Designing an antibody Fv against ThiS

A phenylalanine is the only aromatic residue in this site on ThiS, a thiamine biosynthesis protein from Sulfolobaceae. It sits on a strand, and the rest of the site includes strand valines and loops that mix hydrophobic and charged residues. All structures and binding effects here are computed, not measured.

Target sequence: MKVTVQLVRENKEIVVELPEKATVKDLLKKIGYRVQGSVVVKDGLPIVEDERLNDGDKVQVFLAASGG

Starting Fv: VH: EVQLLESGGGLVQPGGSLRLSCAASGFTPGIQRESWVRQAPGKGLEWVSSILSLPGLIYYADSVKGRFTISRDNSKNTLYLQMNSLRAEDTAVYYCARIDWEFGRLIETGFVWGQGTTVTVSS VL: QAVLTQPASLSASPGASASLTCTLRSGINVGHYNIYWYQQKPGSPPQYLLRYKSDSRKQQGSGVPSRFSGSKDASANAGILLISGLQSEDEADYYCMIHHSNKQVFGGGTKLTVL

This is the structural model for those sequences.
Amino acid sequence: MKVTVQLVRENKEIVVELPEKATVKDLLKKIGYRVQGSVVVKDGLPIVEDERLNDGDKVQVFLAASGG
Amino acid sequence: EVQLLESGGGLVQPGGSLRLSCAASGFTPGIQRESWVRQAPGKGLEWVSSILSLPGLIYYADSVKGRFTISRDNSKNTLYLQMNSLRAEDTAVYYCARIDWEFGRLIETGFVWGQGTTVTVSS
Amino acid sequence: QAVLTQPASLSASPGASASLTCTLRSGINVGHYNIYWYQQKPGSPPQYLLRYKSDSRKQQGSGVPSRFSGSKDASANAGILLISGLQSEDEADYYCMIHHSNKQVFGGGTKLTVL
């Protein structure tokens, strides 16, 4: 499947190819973001790390400022 | 428990302006989606605008884009809707609504509605 | 074509069950969305009932009785609100909602009459 990712801090858009049934966690690992401290937004909502993505999804990704 | 209270409704002529406020009582750390939803007399619910607190994303319905501005004052824990170029079809009860998520696990902790404030746009 | 379609009205007897449907437009897969449900009584604001994405991804609103439950009918591309053990106070308007394309999209609402 293909997911369009807007990297908010980098002001950049990329297309990421993932296995079917891939999750938010799988996306974050693929693009080199930490699972802890990253926020993924879909349809104007934060989505949790184990939520499945779908082909053609568009998401925004950013690292929260205090990161921990 | 978070409670929401709208204010600023009233009677205004077409082309006029009005600013709605939604004061939140209680503090919830995390991420919020705060929204304005309206209901014209005898009609259903219609979403107007939202702000997502992190990273500060703002969304508008096509019917209000360019006329309405959503904003937030964090120090007052208050959401605003500035309504300009008002039309008769903007007549409605305006509710604010809020979804909270905790940091970390991003568990949605609830969905809360205010009591509404009435806007009447009439000559 | 409307994104969400609800029947305008539904009647059921006290003690029976009511099954309220929220059908998504062709091309929007119900399996991909949390379906939010709200109850509204005359003269009152809406009240959050529950959301349902799957049996492992659902939430009951605070104070909402367990006789309210959510599900989906994939073959009909619909979210379902089930109200069992109907009581006279369940007579109200019921709205579904999804977050779609950054918007909160509401159905037209169903008026439930308990007779």
């Amino acid at each position: 499947m293909k997911v369009t990712v807007q990297l908010v801090r980098e002001n950049k858009e990329i297309v990421v190819e993932l296995p079917e049934k891939a999750t938010v966690k799988d996306l974050l690992k693929k693009i080199g973001y930490r699972v802890q401290g990253s926020v993924v937004v879909k349809d104007g909502l934060p989505i949790v790390e184990d939520e499945r993505l779908n082909d053609g999804d568009k998401v925004q990704v950013f690292l929260a400022a205090s990161g921990g | 428990e978070v409670q929401l209270l709208e204010s600023g409704g009233g009677l205004v002529q077409p082309g006029g302006s009005l600013r709605l406020s939604c004061a939140a009582s209680g503090f919830t750390p995390g991420i919020q989606r705060e929204s304005w939803v309206r209901q014209a007399p005898g009609k259903g619910l219609e979403w107007v605008s939202s702000i997502l607190s992190l990273p500060g994303l703002i969304y508008y319905a096509d019917s209000v884009k360019g006329r309405f501005t959503i904003s937030r004052d964090n120090s007052k824990n208050t959401l605003y809707l500035q309504m300009n170029s008002l039309r008769a079809e903007d007549t409605a009860v305006y509710y604010c609504a809020r979804i909270d998520w905790e940091f970390g696990r991003l568990i949605e902790t609830g969905f809360v509605w205010g009591q509404g404030t009435t806007v009447t746009v009439s000559s | 074509q409307a994104v969400l379609t609800q029947p305008a009205s539904l009647s059921a007897s006290p003690g029976a069950s009511a099954s309220l449907t929220c059908t998504l437009r062709s091309g929007i897969n119900v399996g991909h969305y949390n379906i939010y449900w709200y109850q509204q009584k005359p003269g009152s604001p809406p009240q959050y009932l529950l959301r349902y994405k799957s049996d492992s991804r659902k939430q009951q609103g605070s104070g909402v009785p367990s006789r309210f439950s959510g599900s989906k009918d994939a073959s009909a591309n619909a979210g379902i609100l089930l109200i069992s053990g109907l009581q006279s106070e369940d007579e109200a308007d019921y709205y579904c909602m999804i977050h779609h394309s950054n918007k909160q999209v509401f159905g037209g609402g169903t008026k439930l009459t308990v007779l």

Numbering is sequential along each chain, not by an antibody scheme. Binder residues are labelled heavy or light, and unlabelled ones belong to the target. The template is the best design so far.

The first candidate is light N102D in CDR-L3, where the asparagine rests against D43 and hydrogen-bonds to the G44 backbone. With this change, the binder likely ranks alongside the template, which stays. Aspartate keeps both contacts, which may explain why its negative charge is tolerated near D43.

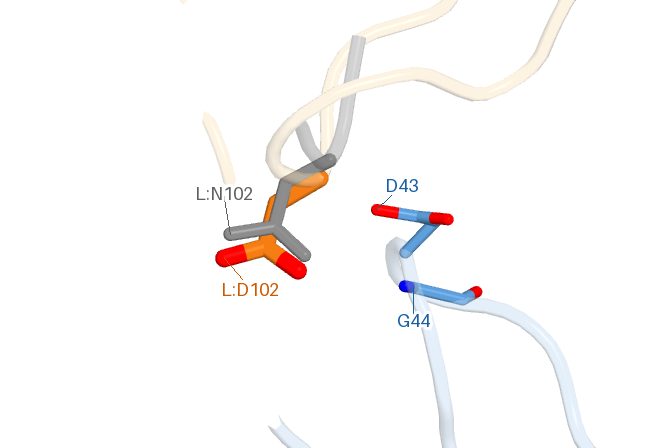
Light N102D beside target D43 and G44, with the old side chain gray, the new one orange and target residues blue. Here and below, any dashes link polar atoms that lie close in one sampled model; the description keeps to bonds found in a majority of the models.

Next come heavy L54V, light H32N and light N102K. The old residues respectively contact F62, hydrogen-bond to N54 and hold D43 and G44. This form is predicted to perform worse than the template and is dropped. Valine still reaches F62, but light N32 loses steady contact and light K102 loses the G44 bond. Either loss could be responsible.

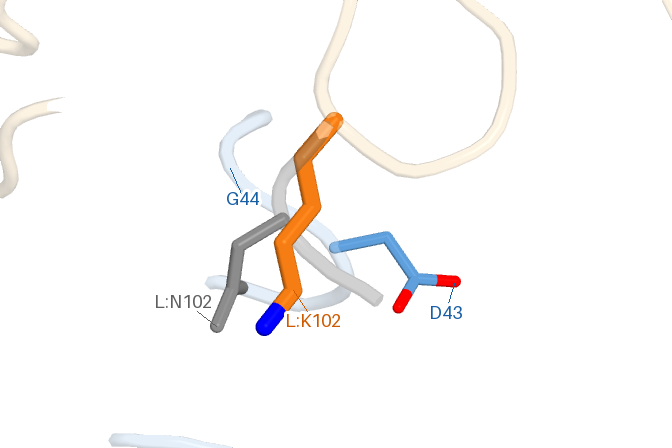
Light N102K with target D43 and G44.

Heavy I31W enlarges a CDR-H1 residue lying against V39 and P46. My guess from the modelling is that it leaves binding about unchanged, so isoleucine stays. Tryptophan keeps V39 and gives up P46, while new CDR-H2 contacts with V39, V41 and G44 perhaps compensate.

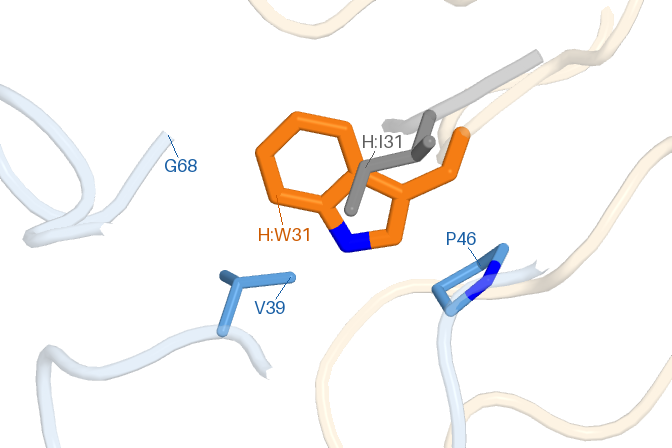
Heavy I31W with target V39, P46 and G68.

Heavy R33I, heavy L52T and light H32T replace an arginine bonded to the D43 and G44 backbone, a leucine against V41 and the histidine bonded to N54. The set appears highly detrimental to predicted binding and is discarded. No reliable bound arrangement emerges, so I can only suspect that losing polar and hydrophobic anchors together is too much.

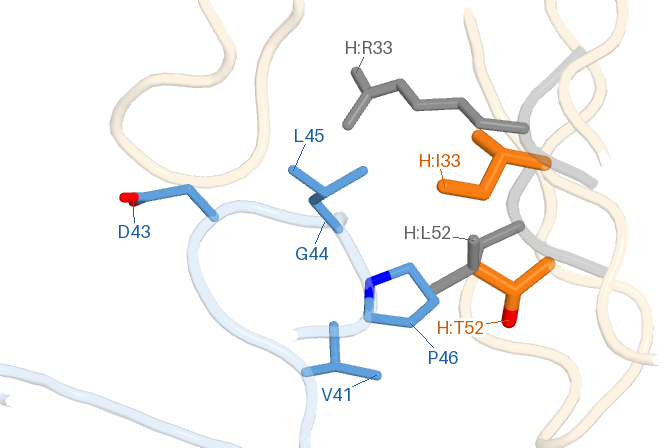
Heavy R33I and L52T with target V41 and D43 through P46.

Another candidate combines heavy L54I, P55G and W101F with light N34Y. Heavy L54 and P55 meet F62, heavy W101 in CDR-H3 covers L45 and P46, and light N34 has no steady partner. The computed effect on binding is favorable, and this becomes the template. Isoleucine spans V39 and F62, glycine only grazes F62, and heavy L57 now meets that ring. Phenylalanine still covers L45 and P46, and tyrosine brushes E51. A better CDR-H2 fit around F62 is plausible, though no single change can take the credit.

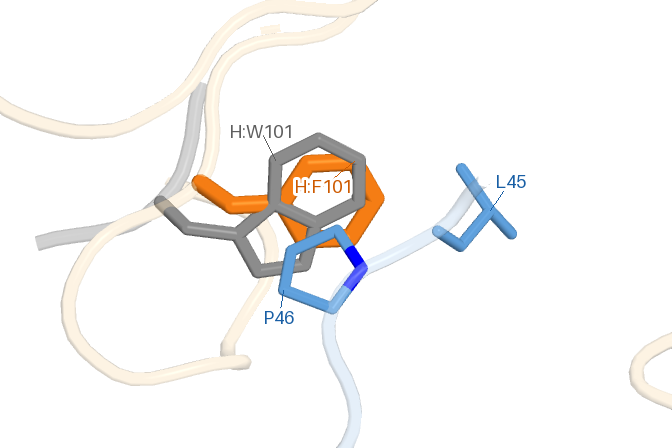
Heavy W101F with target L45 and P46.

Light H99F swaps the CDR-L3 ring that leans on L45. The result likely ranks level with the template and is not kept. Phenylalanine also meets L45, perhaps standing in as another flat ring. The hydrogen bonds from heavy R33 to D43 and light H32 to N54 disappear without evident cost.

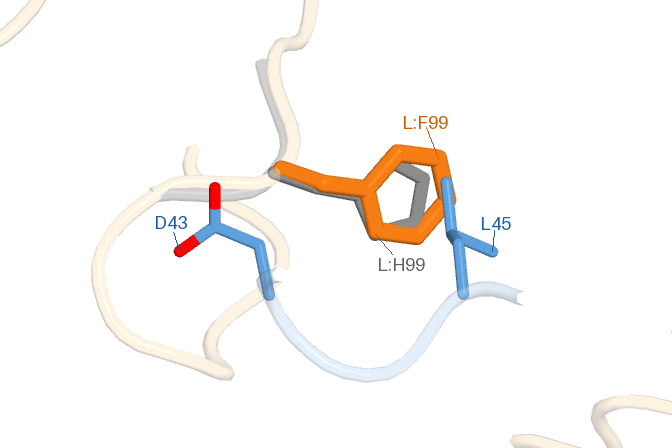
Light H99F with target D43 and L45.

Light H100R alters the neighboring histidine, which just grazes D43. This form is predicted to perform on a par with the template, so histidine stays. Arginine makes equally marginal contact, which may be why little changes.

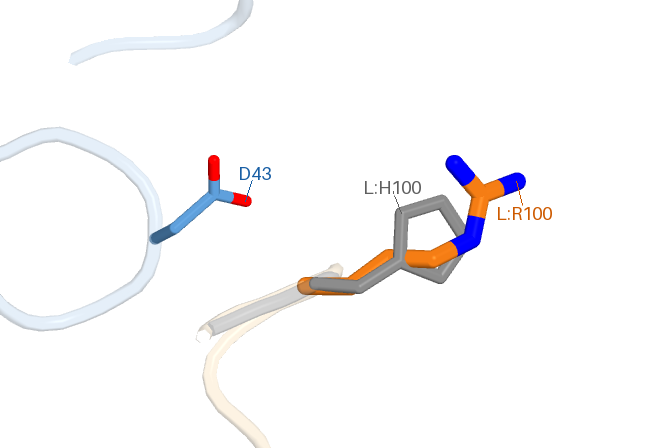
Light H100R with target D43.

Heavy F103S and F111H arrive with light R57H. In CDR-H3, heavy F103 skims V48 and heavy F111 has no steady contact, while light R57 in CDR-L2 forms salt bridges with D50 and E51. I expect from the computation that the set strengthens binding, and all three changes carry forward. Light H57 lies against both acids and hydrogen-bonds to D50, without salt bridges. Neither new heavy residue holds the target, but heavy L106 gains V39 and P46, so CDR-H3 may settle differently. Their separate contributions are unresolved.

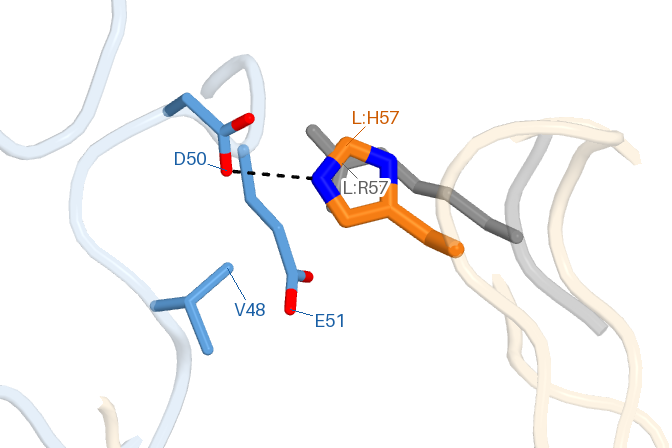
Light R57H with target V48, D50 and E51.

Light H99I replaces a histidine that now only brushes D43 and L45. It appears detrimental to modelled binding and is dropped. Isoleucine presses on both residues, but light N102 loses its G44 bond. A branched side chain may disturb this loop where a flat ring does not.

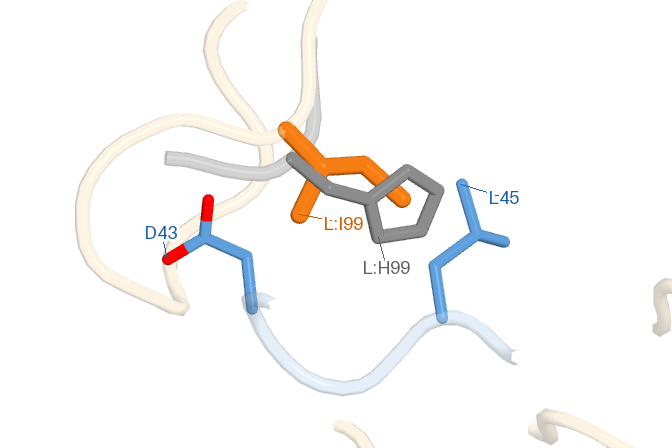
Light H99I with target D43 and L45.

Light H100R is tried on the current template, where the histidine again grazes D43. Its predicted effect is favorable, and arginine joins the template. It still hardly reaches D43. Longer-range attraction to that acid is possible, but the contacts do not explain why the same change was neutral earlier.

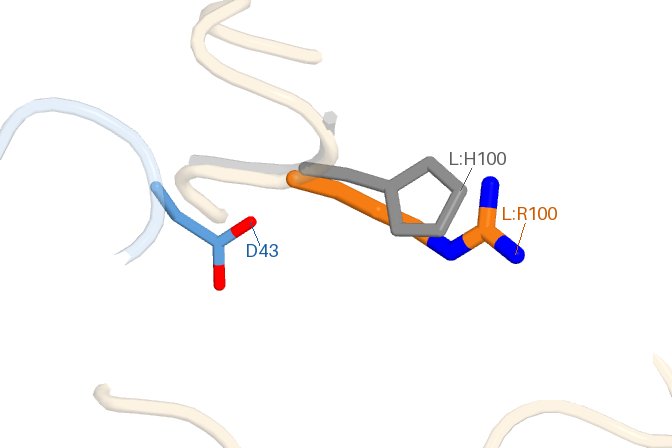
Light H100R beside target D43.

Light N102S shortens the residue that meets D43 and bonds to the G44 backbone. With serine, the binder likely ranks alongside the template, so asparagine stays. Both contacts survive, suggesting that a small polar residue is enough.

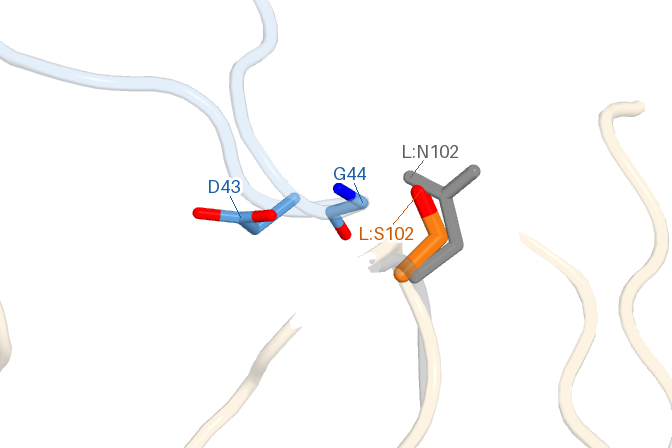
Light N102S with target D43 and G44.

Light Y34N, H57R and R100H restore the starting light chain. In the template, light Y34 hydrogen-bonds to E51, light H57 bonds to D50 and light R100 skims D43. This form is predicted to perform worse, and the template stands. Light R57 regains its salt bridges, but light N34 has no steady contact. Losing the tyrosine's hold on E51 may matter, as may undoing light H100R.

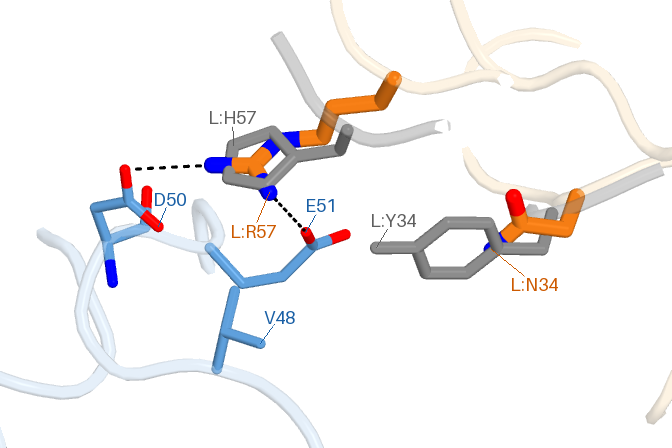
Light H57R and Y34N with target V48, D50 and E51.

Heavy G55L and Y59W are combined with light S101Q and N102P. Heavy G55 grazes F62, heavy Y59 lies on G44, light S101 bonds through its backbone to D43, and light N102 bonds to G44. My reading of the prediction is that the set greatly weakens binding, so it is discarded. Leucine reaches F62, but heavy I54 loses both V39 and F62, suggesting crowding. Proline, which has no backbone NH, loses the G44 bond. Tryptophan and glutamine keep their predecessors' contacts.

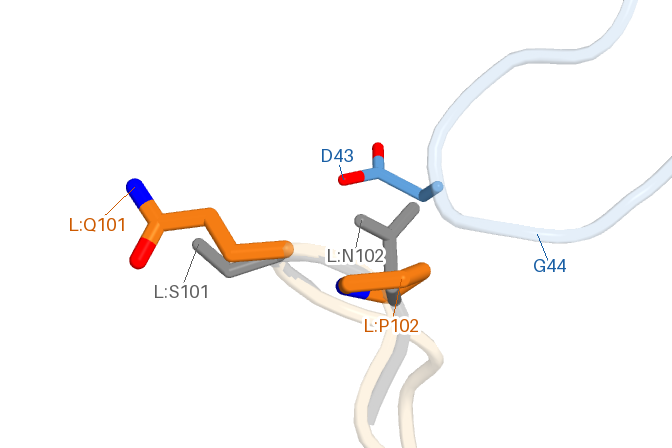
Light N102P and S101Q with target D43 and G44.

Heavy I31F, R33N and L52S change the residues that respectively cover V39 and P46, bond to the D43 and G44 backbone, and touch V41. They appear severely detrimental to computed binding and are dropped. The complex cannot be placed with confidence. Both candidates that replace heavy R33 and L52 end this way, which implicates the pair without separating them.

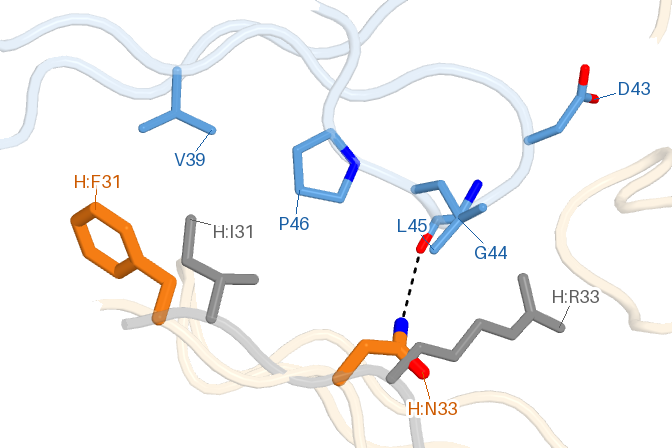
Heavy R33N and I31F with target V39 and D43 through P46.

Heavy I54M and L57M come with light R100K. Heavy I54 spans V39 and F62, heavy L57 meets F62, and light R100 skims D43. The predicted effect is unfavorable, leaving the template in place. Heavy M57 adds V41 and Q60, and lysine still skims D43, but heavy M54 loses V39 and heavy L106 loses P46. The added reach may not repay those losses.

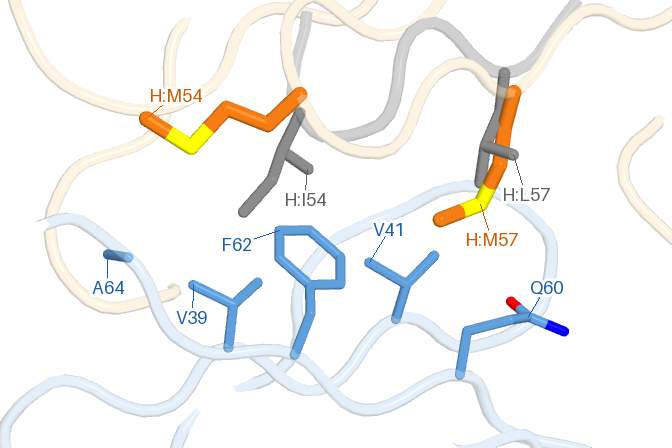
Heavy L57M and I54M with target V39, V41, Q60, F62 and A64.

Heavy Q32Y and E108M, at positions without steady contacts, accompany light H57R and H99F, whose histidines meet the D50 and E51 pair and L45 respectively. This binder likely ranks below the template and is not kept. The new heavy residues find no steady partner, arginine restores the salt bridges and phenylalanine keeps L45. Heavy I31 loses V39 and heavy R33 loses its D43 bond, so a disturbed CDR-H1 is one possible cause.

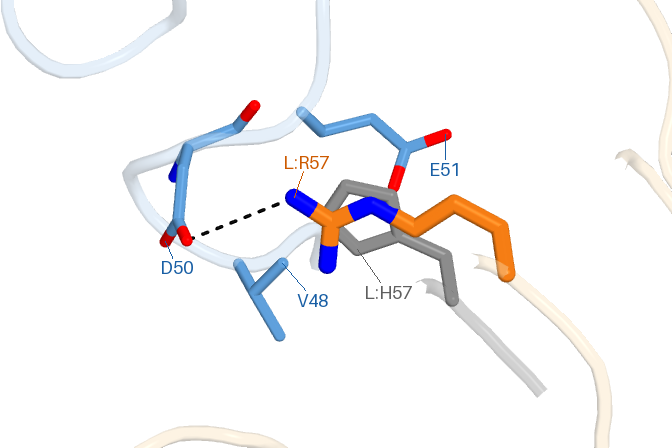
Light H57R with target V48, D50 and E51.

The best design carries heavy L54I, P55G, W101F, F103S and F111H with light N34Y, R57H and H100R. It is predicted to bind far better than the start, with a confidently modelled interface.

Final Fv: VH: EVQLLESGGGLVQPGGSLRLSCAASGFTPGIQRESWVRQAPGKGLEWVSSILSIGGLIYYADSVKGRFTISRDNSKNTLYLQMNSLRAEDTAVYYCARIDFESGRLIETGHVWGQGTTVTVSS VL: QAVLTQPASLSASPGASASLTCTLRSGINVGHYYIYWYQQKPGSPPQYLLRYKSDSHKQQGSGVPSRFSGSKDASANAGILLISGLQSEDEADYYCMIHRSNKQVFGGGTKLTVL

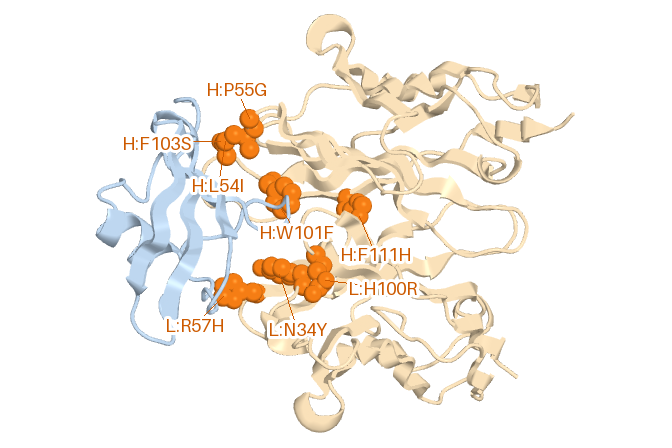
The final complex, with the target pale blue, the binder pale orange and side chains that differ from the start as orange spheres.

For this target, the predictions favor aliphatic side chains at heavy 31, 52, 54, 57 and 106 over V39, V41, P46 and F62, although heavy 31 tolerates tryptophan. The preferred combination has isoleucine at heavy 54, glycine at heavy 55, and rings at heavy 101 and light 99 against L45. At D43 and G44, it has hydrogen bonds from heavy R33, the light S101 backbone and a small polar residue at light 102, with arginine nearby at light 100. At D50 and E51, it uses light Y34 and H57 for hydrogen bonds and light K53 for a salt bridge.

The predictions disfavor isoleucine at light 99. With less certainty, because the changes came in groups, they also argue against replacing heavy R33 and L52 together, adding bulk at heavy 55, or putting lysine or proline at light 102. Extra salt bridges from light 57 are no guarantee of better predicted binding.